Nanobody mutations against BolA

Target, the DNA-binding transcriptional regulator BolA: MTVEQTIESRLVEGFSPLFLQVENESHMHSVPPNSETHFKVTLVSDGFEGVRKVARHQKVYAALAAELEGPVHALALHTYTPEEWQQRQESAPDSPDCLGGSKRESQS

Starting nanobody (VHH), numbered sequentially along the chain: QLQLVESGGGLVQAGGSMRLSCAASGTIINYAMGWHRQAPGKQRELVAKIFSTHTTYDDSVKGRFTISRDNTKNTVYLQMNSLKVEDTAVYYCAAGRSYFGGWDYWGQGTQVTVSS

Predicted starting complex, target first:
């Protein structure tokens, strides 16, 4: 079982998500080939309702404690309630992808 | 890249039961999985979907159908009880990244025929 698959399994068990994406970003860093050390996680869960962002991230870190003590060096977290995710989908897909919604700087 | 193969369809009498299976070629734990059906002359419709512990059912099948999954076998099930003639359709398994979004992968379907 890969580290990525282990992360997926722990987050599904711990948060009962409506969306989960775990991306291995290790190749963007100076690490050996096939490393599993840097991950980006997007996680949508009812368990985040009424929970501030810092506390959400603490819950995720707690669920992944073994991986963070072992192979995982960095974890970028994007956590949402279902309501936040729906609101983001209604505005964000038009914003970041193509037309006026890019979050990148427009100076260039 | 994810391949889905349905099985378990066939002929059943009204009031009977049948279980459909959908075997995936890879890990499905981070996918929303769904069963759809298409009756002759009708559009394909969602029957049930599941992601983790979340399930949604079409009103016409609530209380009669149950979707479940076995992530260790990469398999999704549809238990169909109290079958009616109007349940006759080709049943398709589908997978998508989001519980709220569209479906990226489809099986070829399995025929369910409910006779009176």
């Amino acid at each position: 079982m890969t580290v990525e698959q282990t992360i997926e399994s722990r987050l599904v068990e711990g948060f009962s998500p409506l969306f989960l994406q775990v991306e291995n970003e290790s190749h963007m860093h100076s690490v050996p080939p096939n490393s599993e050390t840097h991950f980006k996680v997007t996680l949508v869960s009812d368990g985040f309702e009424g929970v501030r962002k810092v506390a959400r991230h603490q819950k995720v870190y707690a669920a992944l404690a073994a991986e963070l003590e072992g192979p995982v060096h960095a974890l970028a977290l994007h956590t949402y309630t279902p309501e936040e995710w729906q609101q983001r989908q209604e505005s964000a897909p038009d914003s970041p992808d193509c037309l006026g919604g890019s979050k990148r700087e427009s100076q260039s | 890249q994810l391949q889905l193969v349905e099985s378990g369809g066939g002929l059943v009498q009204a009031g009977g039961s049948m279980r459909l299976s959908c075997a995936a070629s890879g890990t499905i734990i981070n996918y929303a999985m769904g069963w759809h059906r298409q009756a002759p002359g009708k559009q394909r419709e969602l029957v049930a979907k599941i992601f983790s512990t979340h399930t949604t059912y079409d009103d016409s099948v609530k209380g009669r159908f149950t979707i479940s999954r076995d992530n260790t076998k990469n398999t999704v099930y549809l238990q169909m009880n109290s079958l009616k003639v109007e349940d006759t359709a080709v049943y398709y398994c589908a997978a998508g990244r989001s519980y709220f979004g569209g479906w990226d992968y489809w099986g070829q379907g399995t025929q369910v025929t409910v006779s009176s």

All structures and effects here are computed, by predicting and comparing interfaces, and none is measured.

1. A first pass on T56D with Y99F predicts better binding than the starting design. Binder position 56, in CDR2, makes no lasting contact with the target as either threonine or aspartate. In CDR3, F99 does what Y99 does, lying against target L18 and sharing a backbone hydrogen bond with it, so the tyrosine hydroxyl appears dispensable. The contacts do not explain the gain, and neither mutation can be credited alone. Both are carried forward, and this design becomes the template, the best design so far and the one to which new mutations are added.

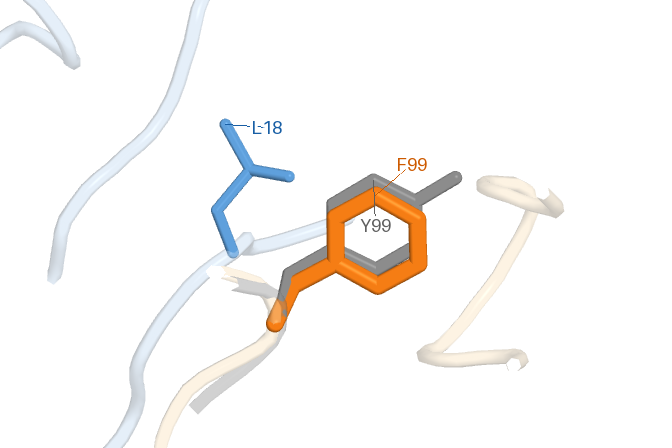
Y99F beside target L18, with the old side chain in gray, the new one in orange and the target in blue. Only one of the repeated predictions is pictured each time, with dashes for its possible hydrogen bonds; only those that persist from model to model count as bonds in the text.

2. The variant carrying F51D and R97Y is predicted to be a far weaker binder than the template. In the template, F51 of CDR2 covers target P17, L18 and F19, and R97 of CDR3 also rests on F19. The variant cannot be placed on the target with confidence, so its new contacts are unknown. Putting a small, charged aspartate against three nonpolar residues is a plausible cause, although R97Y may contribute as well. Neither mutation is kept.

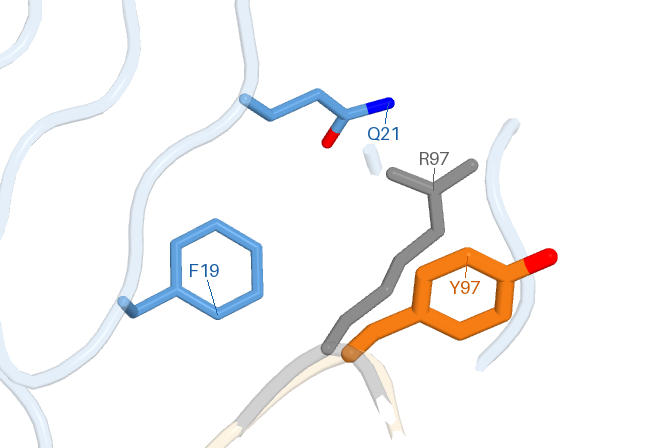
R97Y with target F19 and Q21, the variant overlaid on the template's pose.

3. According to the structural model, N30I with F100W leaves binding about the same. In CDR1, N30 hydrogen-bonds to target E8, whereas I30 still touches E8 but has no polar side chain to bond with it. In CDR3, F100 sits against target L18, P82, W85 and Q86, and the larger W100 keeps the first three while trading Q86 for V44. This mostly nonpolar patch seems to have room for either ring. The mutations could each be neutral or could offset one another, and the template keeps N30 and F100.

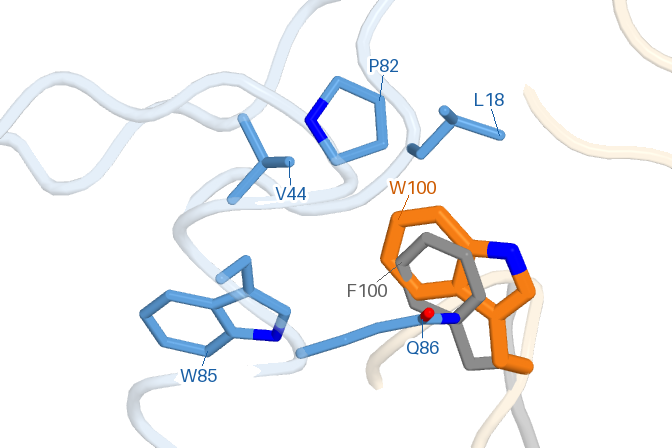
F100W among target L18, V44, P82, W85 and Q86.

4. Predicted affinity for the variant with F51I and F99D goes down sharply. The design removes two aromatic rings from the same stretch of target: binder F51 over P17, L18 and F19, and binder F99 against L18. No reliable bound arrangement emerges. Isoleucine stays hydrophobic but lacks the broad face of a ring, while aspartate would bring a charge up to a leucine side chain. Either could account for the loss, and the template is unchanged.

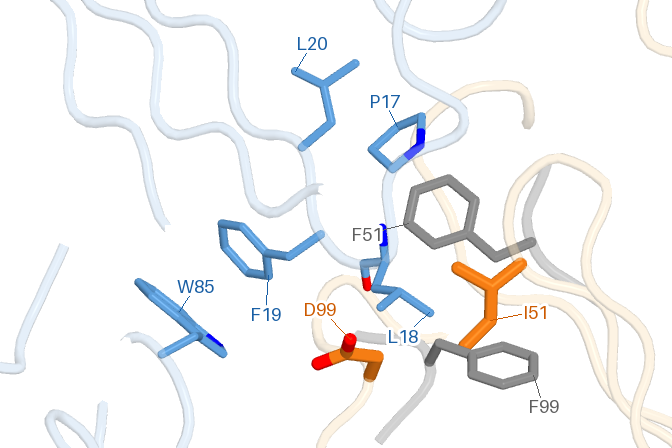
F51I and F99D with target P17, L18, F19, L20 and W85, the variant overlaid on the template's pose.

5. The model's output for F99I is severely impaired binding. Binder F99 leans on target L18 and pairs with its backbone, but with I99 the position of the whole nanobody becomes uncertain. Since this is the only mutation, a hydrophobic side chain at 99 is evidently not enough. Isoleucine branches close to the backbone and may fit poorly where a flat ring lies comfortably. F99 stays.

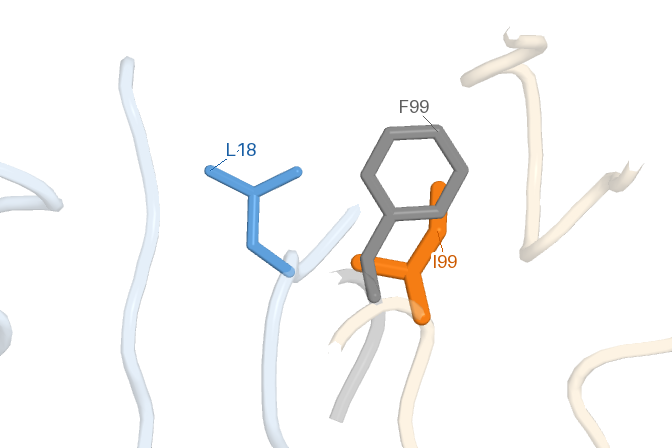
F99I next to target L18.

6. For the variant with T27H and R97I, binding is expected to deteriorate greatly. In the template, T27 of CDR1 only grazes target Q5, while R97 lies against target F19. The model settles on no dependable complex for the variant. R97I is the likelier cause because it alters the firmer contact, replacing a long, flexible side chain with a short, branched one, but this design does not separate the two mutations. Both are dropped.

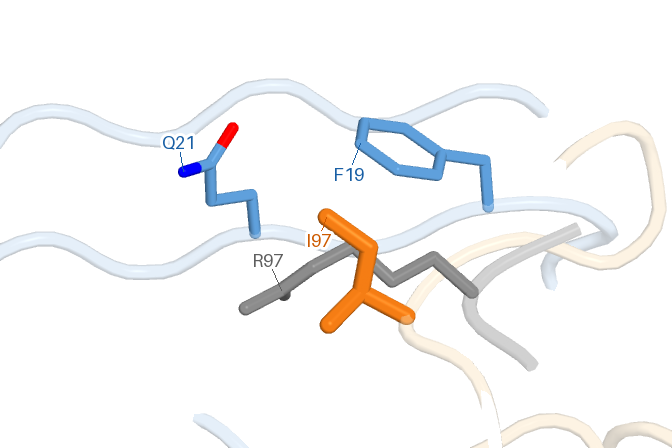
R97I near target F19 and Q21.

7. A quick look at T55I shows a gain in predicted binding. Binder position 55, in CDR2, has no consistent contact with the target before or after. The difference appears in CDR3, where the backbone of binder R97 gains a hydrogen bond to the backbone of target L20. Together with the bond between binder F99 and target L18, this gives CDR3 two backbone links to the same target strand. The effect therefore seems indirect, perhaps through the way the binder's loops settle. This design, with T55I, T56D and Y99F, becomes the template.

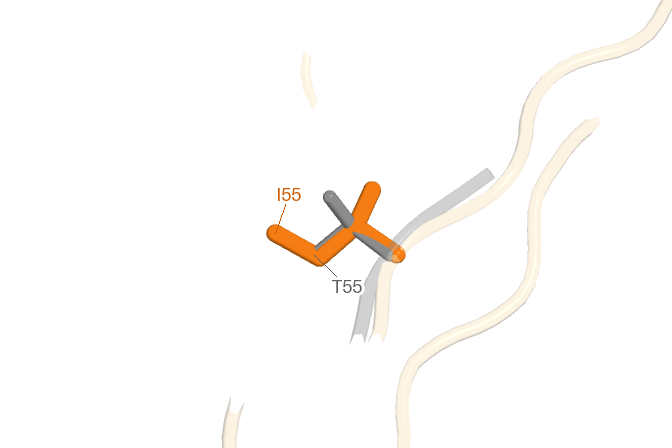
T55I on the binder, with no target residue near enough to be drawn.

8. The F99N variant is modelled as a much weaker binder than the template. The ring that rests on target L18 gives way to a small polar amide, and no trustworthy placement on the target remains. Asparagine has the backbone groups needed for the hydrogen bond to L18, so the result suggests that the side chain has its own part in holding CDR3 there. The template retains F99.

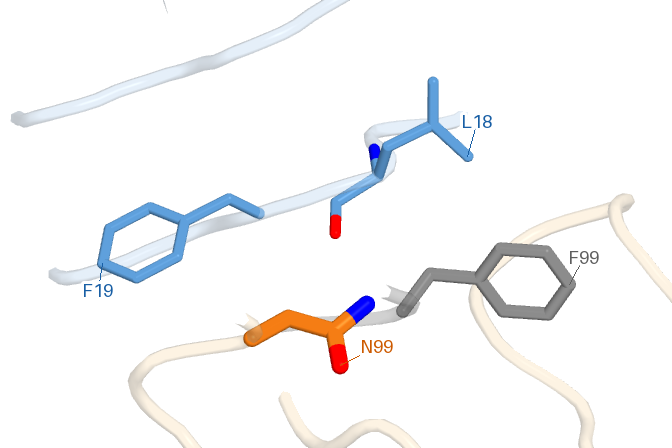
F99N with target L18 and F19, the variant overlaid on the template's pose.

9. According to the structural model, S52N greatly decreases binding. S52, in CDR2, touches target S16 in the loop leading into the strand. N52 keeps that contact and adds a hydrogen bond to the backbone of target P17, while binder T53 gains one to S16. However, the backbone bond between binder R97 and target L20 disappears. One reading is that accommodating the larger side chain in CDR2 draws CDR3 out of line, at a cost that the new hydrogen bonds do not repay. S52 is kept.

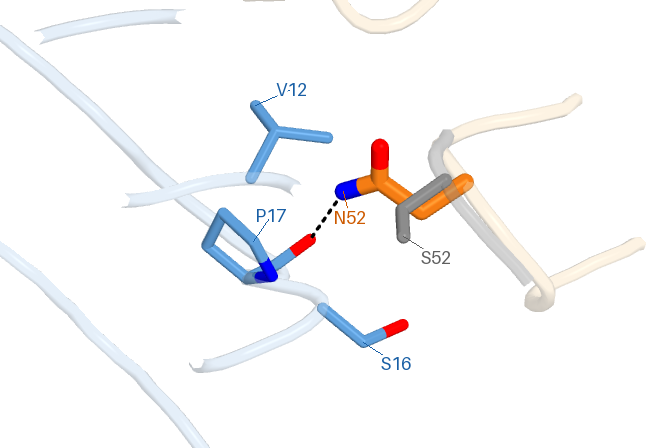
S52N beside target V12, S16 and P17.

10. Predicted affinity for the I29S variant goes down. I29, in CDR1, sits against S9 and V12 on a target helix, whereas S29 loses S9 and only brushes V12. Serine is shorter and polar, so it probably cannot supply the nonpolar surface that suits the valine. The template keeps I29.

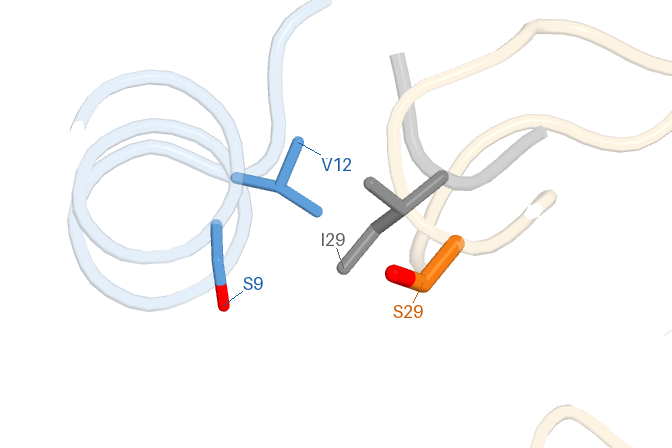
I29S facing target S9 and V12.

11. For F99L, the model returns strongly impaired binding. Where binder F99 has both side-chain contact and a backbone bond with target L18, the leucine variant yields no convincing complex. Leucine is hydrophobic and branches farther from the backbone than isoleucine, so branching near the backbone cannot be the whole explanation for losses at this position. Taken with F99I and F99N, the result points to a need for the aromatic ring itself. The mutation is not carried forward.

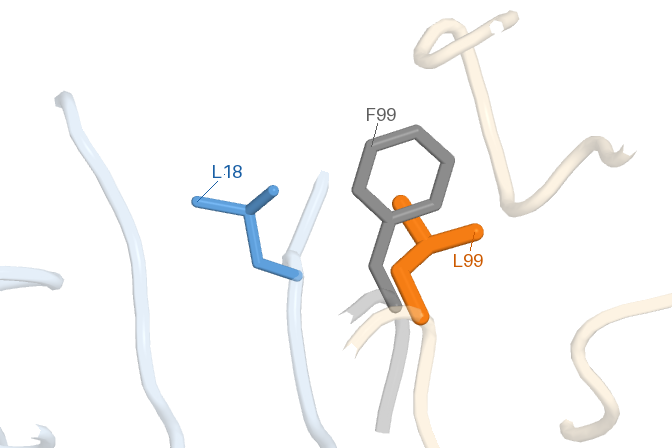
F99L next to target L18.

12. For the R97G variant, predicted binding deteriorates badly. In the current template, binder R97 lies across target F19 and Q21 and bonds to the backbone of L20 between them. With glycine, the binding position is no longer well defined. Removing the side chain takes away its packing surface and makes the backbone more flexible, and either change could unsettle the pairing with the strand. R97 stays.

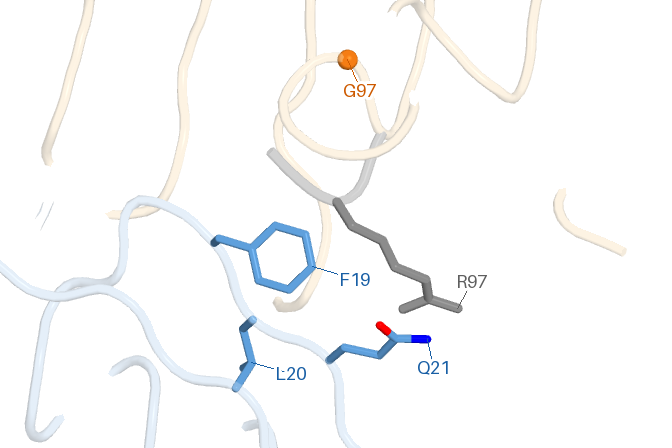
R97G with target F19, L20 and Q21, the variant overlaid on the template's pose.

13. A quick pass on H54L with F99I predicts a large loss of binding. H54, in CDR2, hydrogen-bonds to the backbone of target S16 and touches L18, the residue that binder F99 also rests on. The variant's placement is too uncertain to assign contacts. A leucine side chain cannot make the histidine's hydrogen bond, but F99I alone already causes a large loss in design 5, so little can be concluded about H54L. Neither mutation is kept.

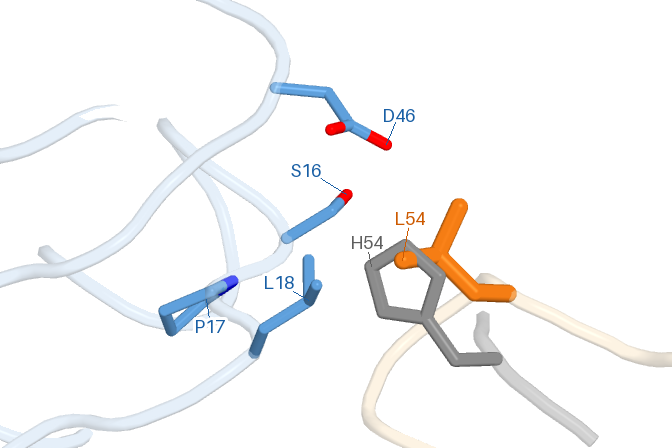
H54L among target S16, P17, L18 and D46.

14. The S98G variant is computed to be a far weaker binder than the template. S98, in CDR3, sits against target F19, while G98 only skims L18 and F19. Its neighbours suffer too: binder R97 loses its backbone bond to target L20 and its contact with Q21, and binder F100 loses target W85. A firmer contact between binder T27 and target Q5 does not make up for this. The spread of losses suggests that glycine loosens the whole CDR3 segment, and the template keeps S98.

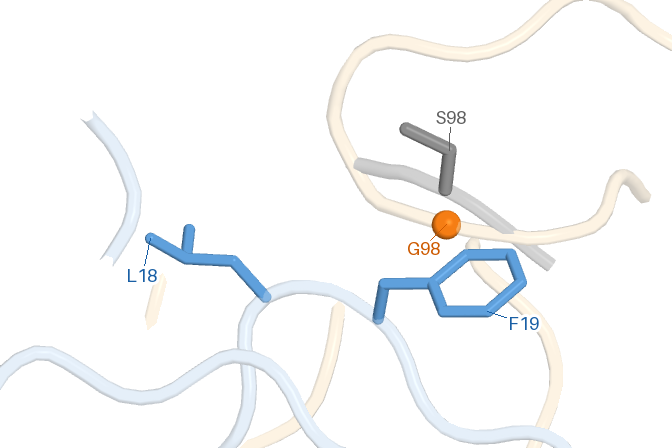
S98G beside target L18 and F19.

15. According to the structural model, R97S sharply decreases binding. The contacts of binder R97 with target F19, L20 and Q21 give way to a complex that cannot be predicted reliably. Serine is less flexible than glycine and also fares badly, so flexibility alone is unlikely to explain this position. The reach of arginine, and perhaps its charged, flat tip, seems to matter, which also fits the paired designs containing R97Y and R97I. The template is unchanged.

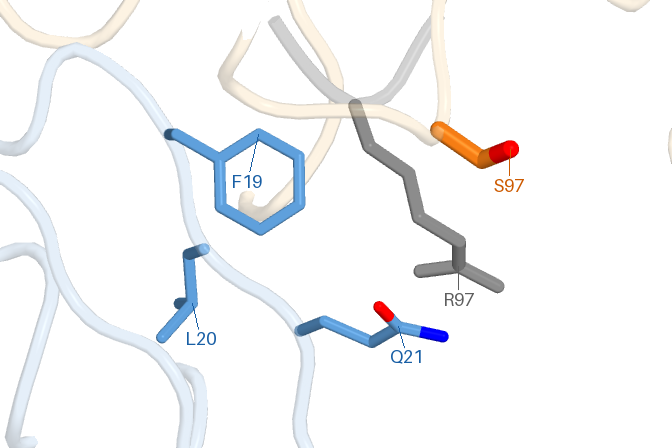
R97S with target F19, L20 and Q21, the variant overlaid on the template's pose.

16. Predicted affinity for the variant with N30T and S52G falls. Binder T30 still touches target E8 but lacks the hydrogen bond that N30 makes, and binder G52 gives up the contact with target S16. The nanobody also shifts on the target. Each mutation removes an interaction, so the loss cannot be assigned to just one, and neither is carried forward.

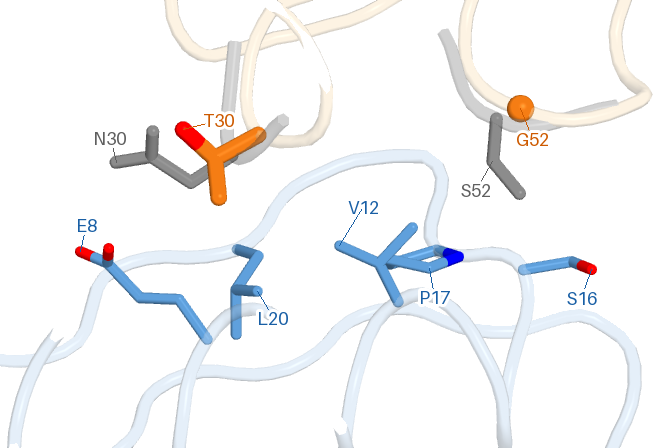
N30T and S52G with target E8, V12, S16, P17 and L20.

17. For the F99W variant, binding is expected to weaken. Like F99, binder W99 rests on target L18 and keeps the backbone bond to it, but the nearby bond between binder R97 and target L20 is lost. The drop is smaller than with the non-aromatic replacements. A ring thus seems to preserve the binding arrangement, while the extra bulk of tryptophan may disturb the adjacent pairing. F99 is kept.

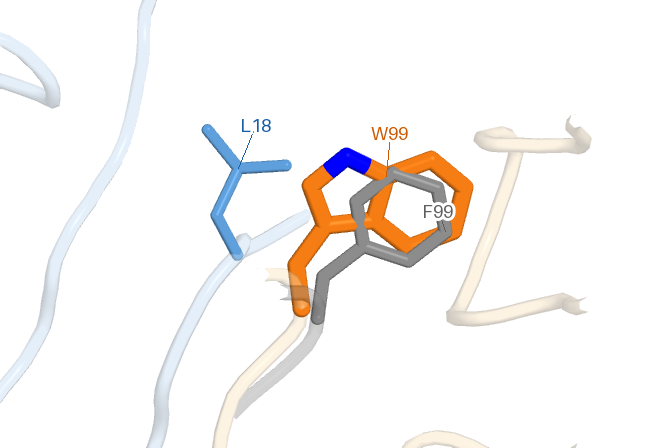
F99W next to target L18.

The best design overall is design 7, which carries T55I, T56D and Y99F. It is predicted to bind far better than the starting nanobody, with moderate confidence in the modelled interface.

Final sequence: QLQLVESGGGLVQAGGSMRLSCAASGTIINYAMGWHRQAPGKQRELVAKIFSTHIDYDDSVKGRFTISRDNTKNTVYLQMNSLKVEDTAVYYCAAGRSFFGGWDYWGQGTQVTVSS

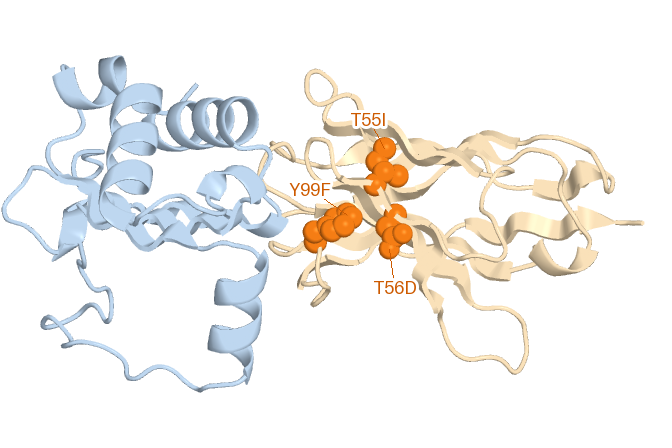
The final complex, with BolA in pale blue, the nanobody in pale orange and the side chains from T55I, T56D and Y99F as orange spheres.

Against BolA, the predictions favor a binder whose CDR3 runs along the target strand from L18 to Q21, with backbone hydrogen bonds from binder 99 to L18 and from binder 97 to L20. They favor the long arginine at 97 across target F19 and Q21, serine over glycine at 98, and an aromatic ring at 99, where phenylalanine does better than tryptophan. Another ring at 100 meets target L18 and W85, and tryptophan appears tolerable there, though it is seen only alongside N30I.

Around that core, the favored design has F51 over the target's nonpolar P17, L18 and F19, a small serine at 52, and H54 bonded to the backbone of target S16. On the target helix it places hydrophobic I29 against S9 and V12, and N30 at E8. Evidence for binder positions 30, 51 and 54 comes only from paired mutations. Away from direct contact, I55 improves predicted binding, and D56 belongs to a favorable pair. The predictions argue against non-aromatic residues at 99, small residues at 97, glycine at 98, serine at 29 and asparagine at 52, where added hydrogen bonds come at the expense of CDR3's pairing with the target strand.